# Editing a minibinder against DNA-binding protein HU

The target is DNA-binding protein HU from Saganbacteria.

Target sequence: MNKQELCNMISKNTNMSKSKVMGMLDQTFGAISSSLKKGQEVRLVGFGTWKKVKRKARPGRNPQTGKKLTIPARNVVKFSTSQNLFDLIN

Starting binder sequence: SEEMREDLKRMGRSALDFARREPDRFRDMLRAASEVDPDDEEGEDRFQAMVFLLVLVQLYRELSQ

The predicted pose of the binder on its target:
């Protein structure tokens, strides 16, 4: 399920416009992303924790040319689910 | 505002009903969102959807005390 599919489902079930739902989604993720950029964890008690994890630079290849390149170090977002969330859906 | 609060409750209810009715799809969203790579736009899109869904469920539980 992607953002469009989720917003369609919520819009249909709530009779809210898709653009209103999408706007609320973007603001929610924006707030979380901003906290992670500042090095802060985002924790939803009972659901899980979002945190920034650094991936080290590594060698790679250009898939178009096969030439070697360096894949730069980058920050990625990791989500760890809590047991309470697992129990909620099972 | 009271109107926004009711909107969040309705959206949260819908998100929770989805997770209960389609647990396999919900688990697939959690698996896809376990790690996000900035170069993977489709993965990030699914991650953002999962984040919103979880926030809505949590807010629904808090607002429905």
């Amino acid at each position: 399920m992607n953002k469009q599919e989720l917003c369609n489902m919520i819009s249909k079930n709530t009779n809210m416009s898709k653009s209103k739902v999408m706007g609320m989604l973007d603001q929610t993720f924006g707030a979380i992303s901003s906290s992670l950029k500042k090095g802060q964890e985002v924790r939803l008690v009972g659901f899980g924790t979002w945190k920034k994890v650094k991936r080290k630079a590594r060698p790679g290849r250009n898939p178009q040319t096969g030439k070697k390149l360096t894949i730069p170090a980058r920050n990625v977002v990791k989500f760890s689910t809590s047991q309470n969330l697992f129990d909620l859906i099972n | 505002s009271e109107e926004m609060r009711e909107d969040l409750k309705r959206m949260g209810r819908s998100a929770l009903d989805f997770a209960r009715r389609e647990p396999d799809r919900f688990r697939d969203m959690l698996r896809a969102a376990s790690e996000v790579d900035p170069d993977d736009e489709e993965g990030e899109d699914r991650f953002q959807a999962m984040v919103f869904l979880l926030v809505l469920v949590q807010l629904y539980r808090e607002l429905s005390q």

All structures here are computed, and so is every verdict on whether binding rises, falls or holds; nothing is measured.

## P38E and Q58R

Binder P38, in a loop, rests against target V76, while binder Q58, in the third helix, lies against target L44 and F47. How do P38E and Q58R together affect predicted affinity?

It increases, and this mutant becomes the reference, the best design so far and the basis for further edits. E38 forms a salt bridge with target K52 and a backbone hydrogen bond with N75. R58 keeps the old contacts and adds a hydrogen bond to the backbone of target V45. Either edit could be responsible.

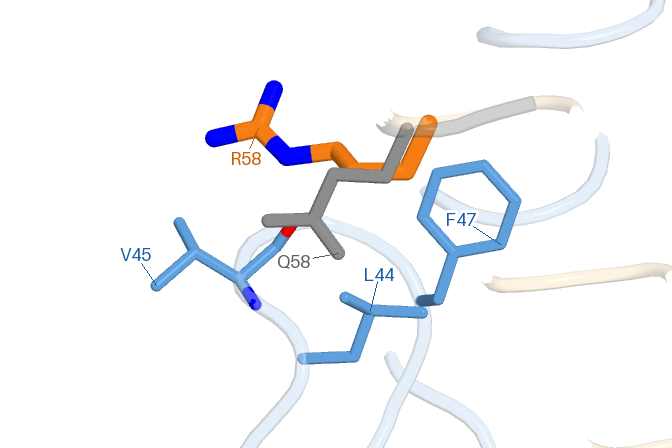
Q58R beside target L44, V45 and F47, with the old side chain gray, the new one orange and target residues blue. In every panel, a dashed line is a polar contact in that particular model; only those that persist from model to model count as bonds in the text.

## F47M

The binder's own F47, in the third helix, meets target F29, W50 and V77. Does F47M retain, exceed or fall short of the reference's predicted binding?

It retains it, and the reference stands. Methionine contacts target F79 instead, so a flexible hydrophobic chain may compensate by finding another partner.

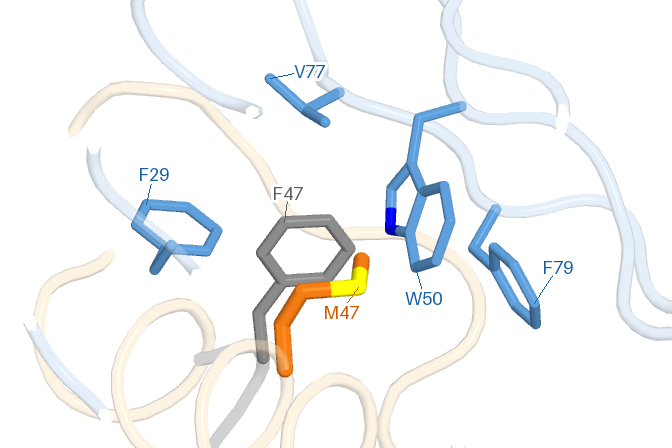
F47M with target F29, W50, V77 and F79.

## L8P

Binder L8, in the first helix, touches target M24 in the starting design. Is predicted binding gained or reduced with L8P?

It is sharply reduced, and the model cannot place the binder reliably. Proline lacks the amide hydrogen that helical bonding needs, so it probably distorts the helix. L8 stays.

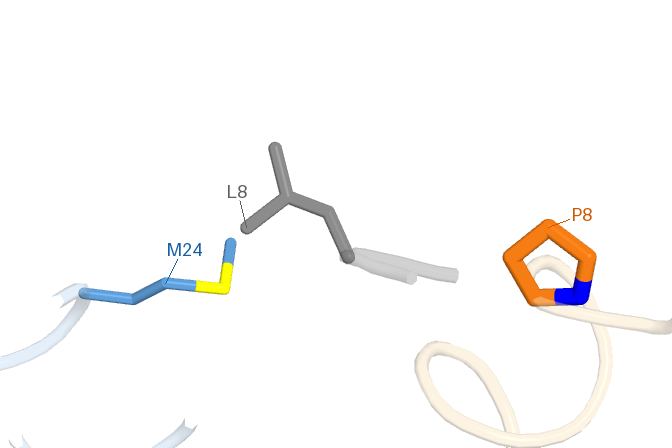
L8P near target M24, with the mutant overlaid on the earlier design's pose.

## L16M

Binder L16, in the same helix, only grazes target I89. What happens to modelled binding with L16M?

It probably stays level, so the edit is not kept. Methionine sits more fully against I89, but exchanging similar hydrophobic side chains apparently adds little here.

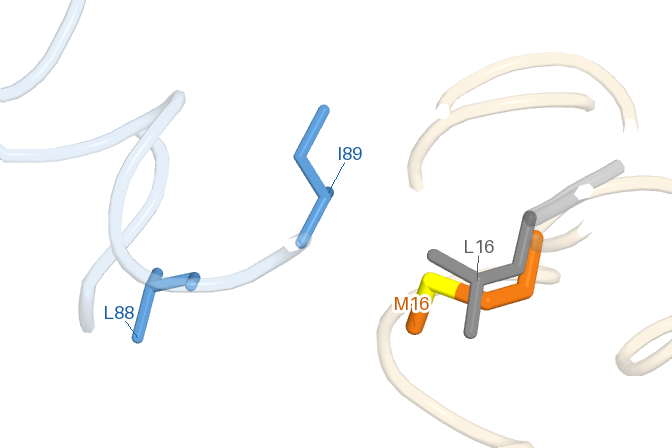
L16M with target L88 and I89.

## R46V

Binder R46, in the third helix, lies against target N2. What does R46V do to predicted affinity?

Affinity is predicted to increase, and this mutant becomes the reference. Valine still touches N2, while binder D45 and A49 lose interactions with target K3. The contacts do not explain the gain, though removing a positive charge near K3 might help.

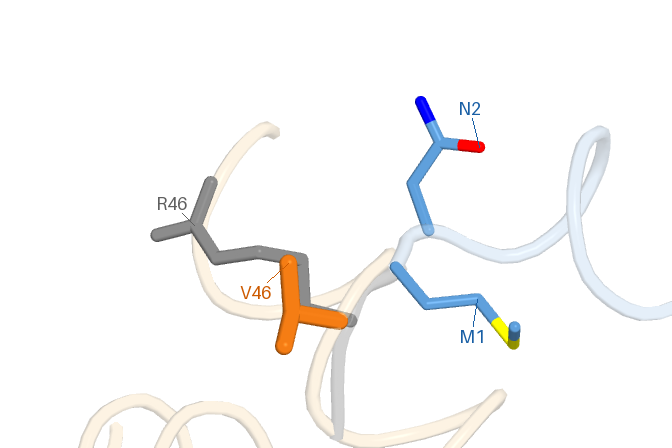
R46V with target M1 and N2.

## E44M

Binder E44, early in the third helix, just brushes target F29. Does E44M match, surpass or trail the reference in predicted binding?

It surpasses it by a wide margin and becomes the new reference. Methionine settles against target F29 and V77, which plausibly suit its nonpolar chain much better than a carboxylate. Nearby, binder E35 gains contact with target K78, and binder E38's salt bridge to target K52 shows up again.

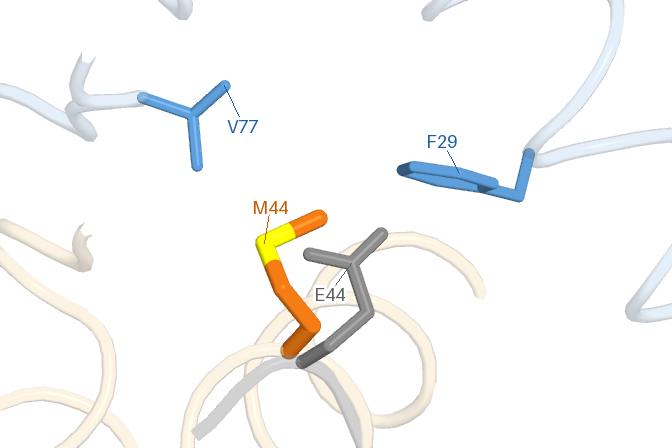
E44M with target F29 and V77.

## E38K

Binder E38 now touches target K52, N75 and V77, with a salt bridge to K52 and a backbone hydrogen bond to N75. Does E38K raise or lower predicted binding?

It lowers it, so glutamate stays. Lysine finds no stable partner, and binder M44 loses contact with target V77. Repulsion from target K52 may be pushing the loop away.

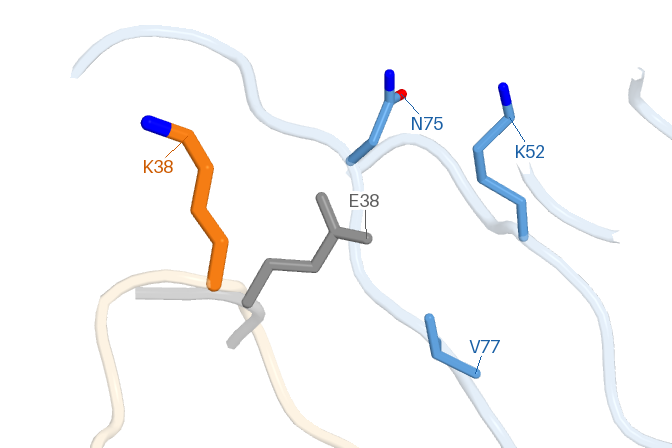
E38K with target K52, N75 and V77.

## R61Y

Binder R61, late in the third helix, leans on target F47 and L88. What becomes of modelled binding with R61Y?

It probably holds steady, and R61 remains. Tyrosine keeps the contact with target F47 and hydrogen-bonds to the backbone of L88, but binder R58 loses its bond to target V45. The gain and loss may cancel.

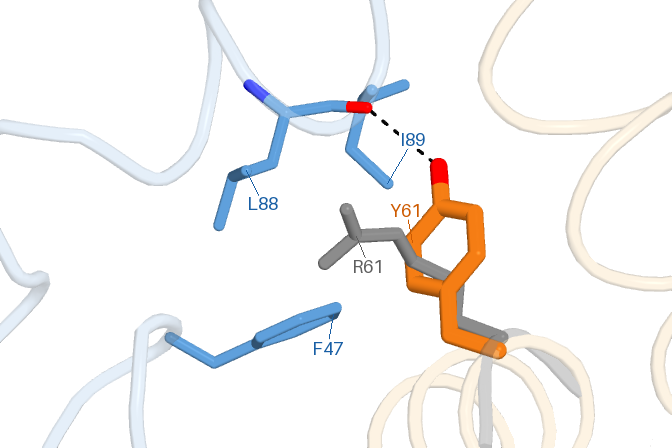
R61Y with target F47, L88 and I89.

## M50A and F52A

In the third helix, binder M50 contacts target W50 and F79, while binder F52 nestles among target L6, I10, M24, L25 and T28. How does predicted affinity respond to M50A and F52A together?

It decreases steeply, and neither edit is kept. A50 makes no lasting contact, and A52 only skims target L6, L25 and T28. The alanines probably leave hydrophobic space unfilled, though this mutant cannot divide the loss between them.

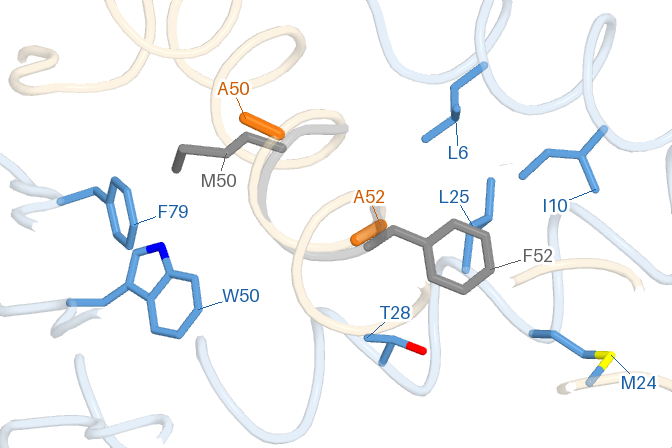
F52A and M50A with target L6, I10, M24, L25, T28, W50 and F79.

## F52V

Now binder M50 stays, and only F52 changes in its pocket of target L6, I10, M24, L25 and T28. Does F52V retain, exceed or fall short of the reference's predicted binding?

It falls far short and is dropped. Valine touches target L25, T28 and F29 but no longer reaches L6, I10 or M24. Shrinking this side chain is costly on its own, which suggests the pocket needs bulk as well as hydrophobicity.

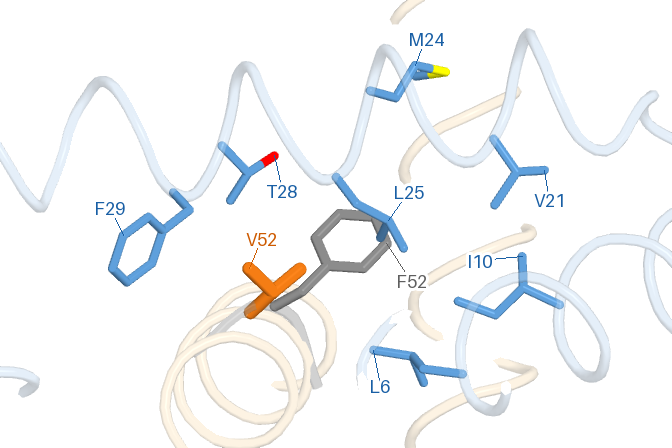
F52V with target L6, I10, V21, M24, L25, T28 and F29.

## F26W

Binder F26, in the second helix, sits against target F86 and I89. Is predicted binding gained or reduced with F26W?

It is greatly reduced, so F26 stays. Tryptophan keeps I89 but trades F86 for L85. Binder L30 also loses target F86, and binder M50 and V51 lose target W50 and I32, respectively. The larger ring probably disturbs the fit of neighboring helices.

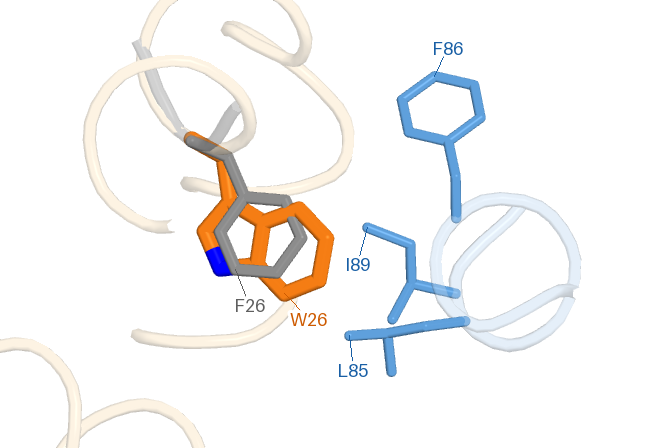
F26W with target L85, F86 and I89.

## S14A

Binder S14, in the first helix, hydrogen-bonds to target N13. What happens to modelled binding with S14A?

It probably stays level, leaving the reference in place. Alanine lightly touches target M9, N13 and T14. The hydrogen bond seems dispensable, perhaps because water can satisfy N13 about as well.

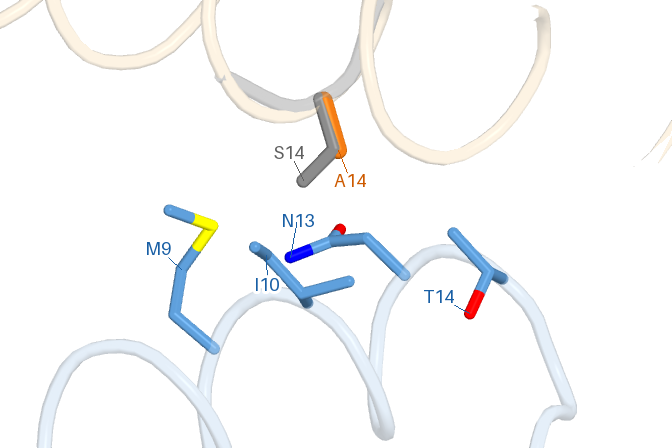
S14A with target M9, I10, N13 and T14.

## E38M

Return to binder E38, with its salt bridge to target K52 and contacts with N75 and V77. What effect does E38M have on predicted affinity?

None is discernible, and E38 remains. Methionine lies along target K52, N75, V76 and V77 and preserves the backbone hydrogen bond, though binder D37 loses its salt bridge to target R74. A negative charge at 38 thus appears optional, and lysine's penalty more likely comes from its positive charge.

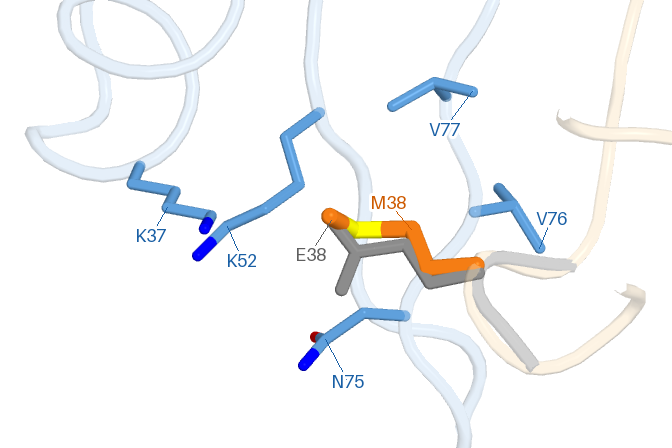
E38M with target K37, K52, N75, V76 and V77.

## L54Q

Binder L54, in the third helix, fits against target F47, W50 and F79. Does L54Q equal, beat or trail the reference in predicted binding?

It trails badly and is discarded. Of those partners glutamine keeps only F79, and binder F26 and L30 both lose target F86. Burying a polar amide among aromatic rings probably costs hydration without offering good hydrogen bonds in return.

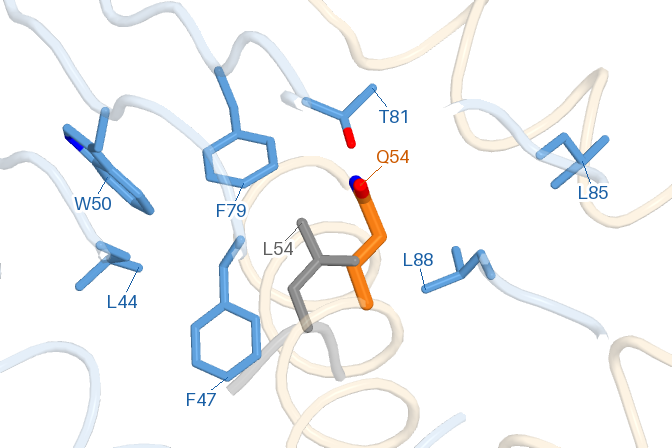
L54Q with target L44, F47, W50, F79, T81, L85 and L88.

## A33S

Binder A33, at the end of the second helix, makes only glancing contact with target F79. Does A33S strengthen or weaken predicted binding?

Neither; it is essentially unchanged, and A33 stays. Serine is just as marginal to F79, so the added hydroxyl seems to matter little.

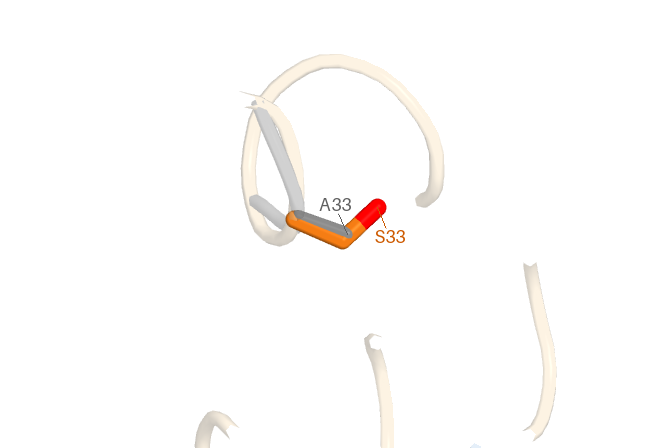
A33S, with no target residue close enough to draw.

## R10K and L16E

In the first helix, binder R10 lies against target T14 and hydrogen-bonds to its backbone, while binder L16 contacts target I89. What happens to modelled binding with R10K and L16E together?

It probably deteriorates severely, and no dependable bound arrangement emerges. Glutamate beside nonpolar I89 is a plausible cause, but lysine might also lose arginine's hydrogen bond. The effects cannot be separated, and neither edit is kept.

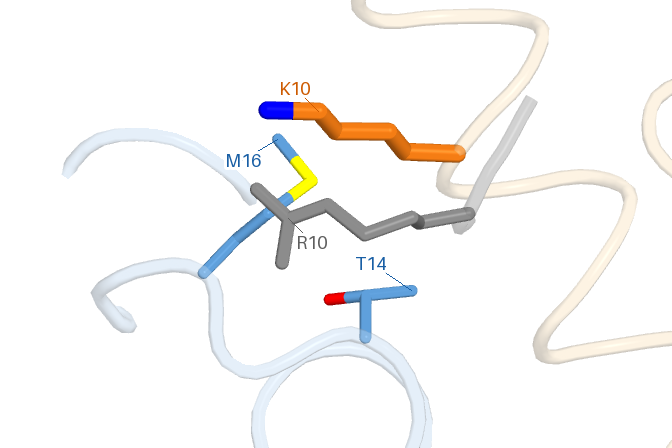
R10K with target T14 and M16.

## The final design

The best design overall carries P38E, E44M, R46V and Q58R. It is predicted to bind far better than the start, with a confidently modelled interface.

Final binder sequence: SEEMREDLKRMGRSALDFARREPDRFRDMLRAASEVDEDDEEGMDVFQAMVFLLVLVRLYRELSQ

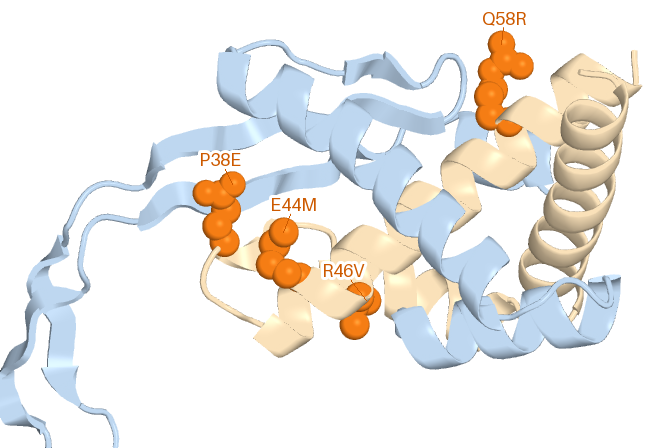
The whole final complex, with the target pale blue, the binder pale orange and side chains that differ from the start as orange spheres.

## What this target wants from a binder

The predictions favor well-fitted hydrophobic side chains, chiefly along the binder's third helix: phenylalanine at 52 for the pocket around target L6, I10 and M24, leucine at 54 against target F47, W50 and F79, and methionine at 44 against target F29 and V77. They also favor phenylalanine at binder 26 beside target F86 and I89, and valine over arginine at binder 46.

Binder 38 accepts glutamate or methionine, both keeping the backbone bond to target N75, while arginine at 58 is supported only in combination with E38. Binder positions 14, 16, 33, 47 and 61 tolerate the single edits tried.

The predictions argue against shrinking binder 52, enlarging 26, making 54 polar, placing lysine at 38 or proline at 8, and combining R10K with L16E.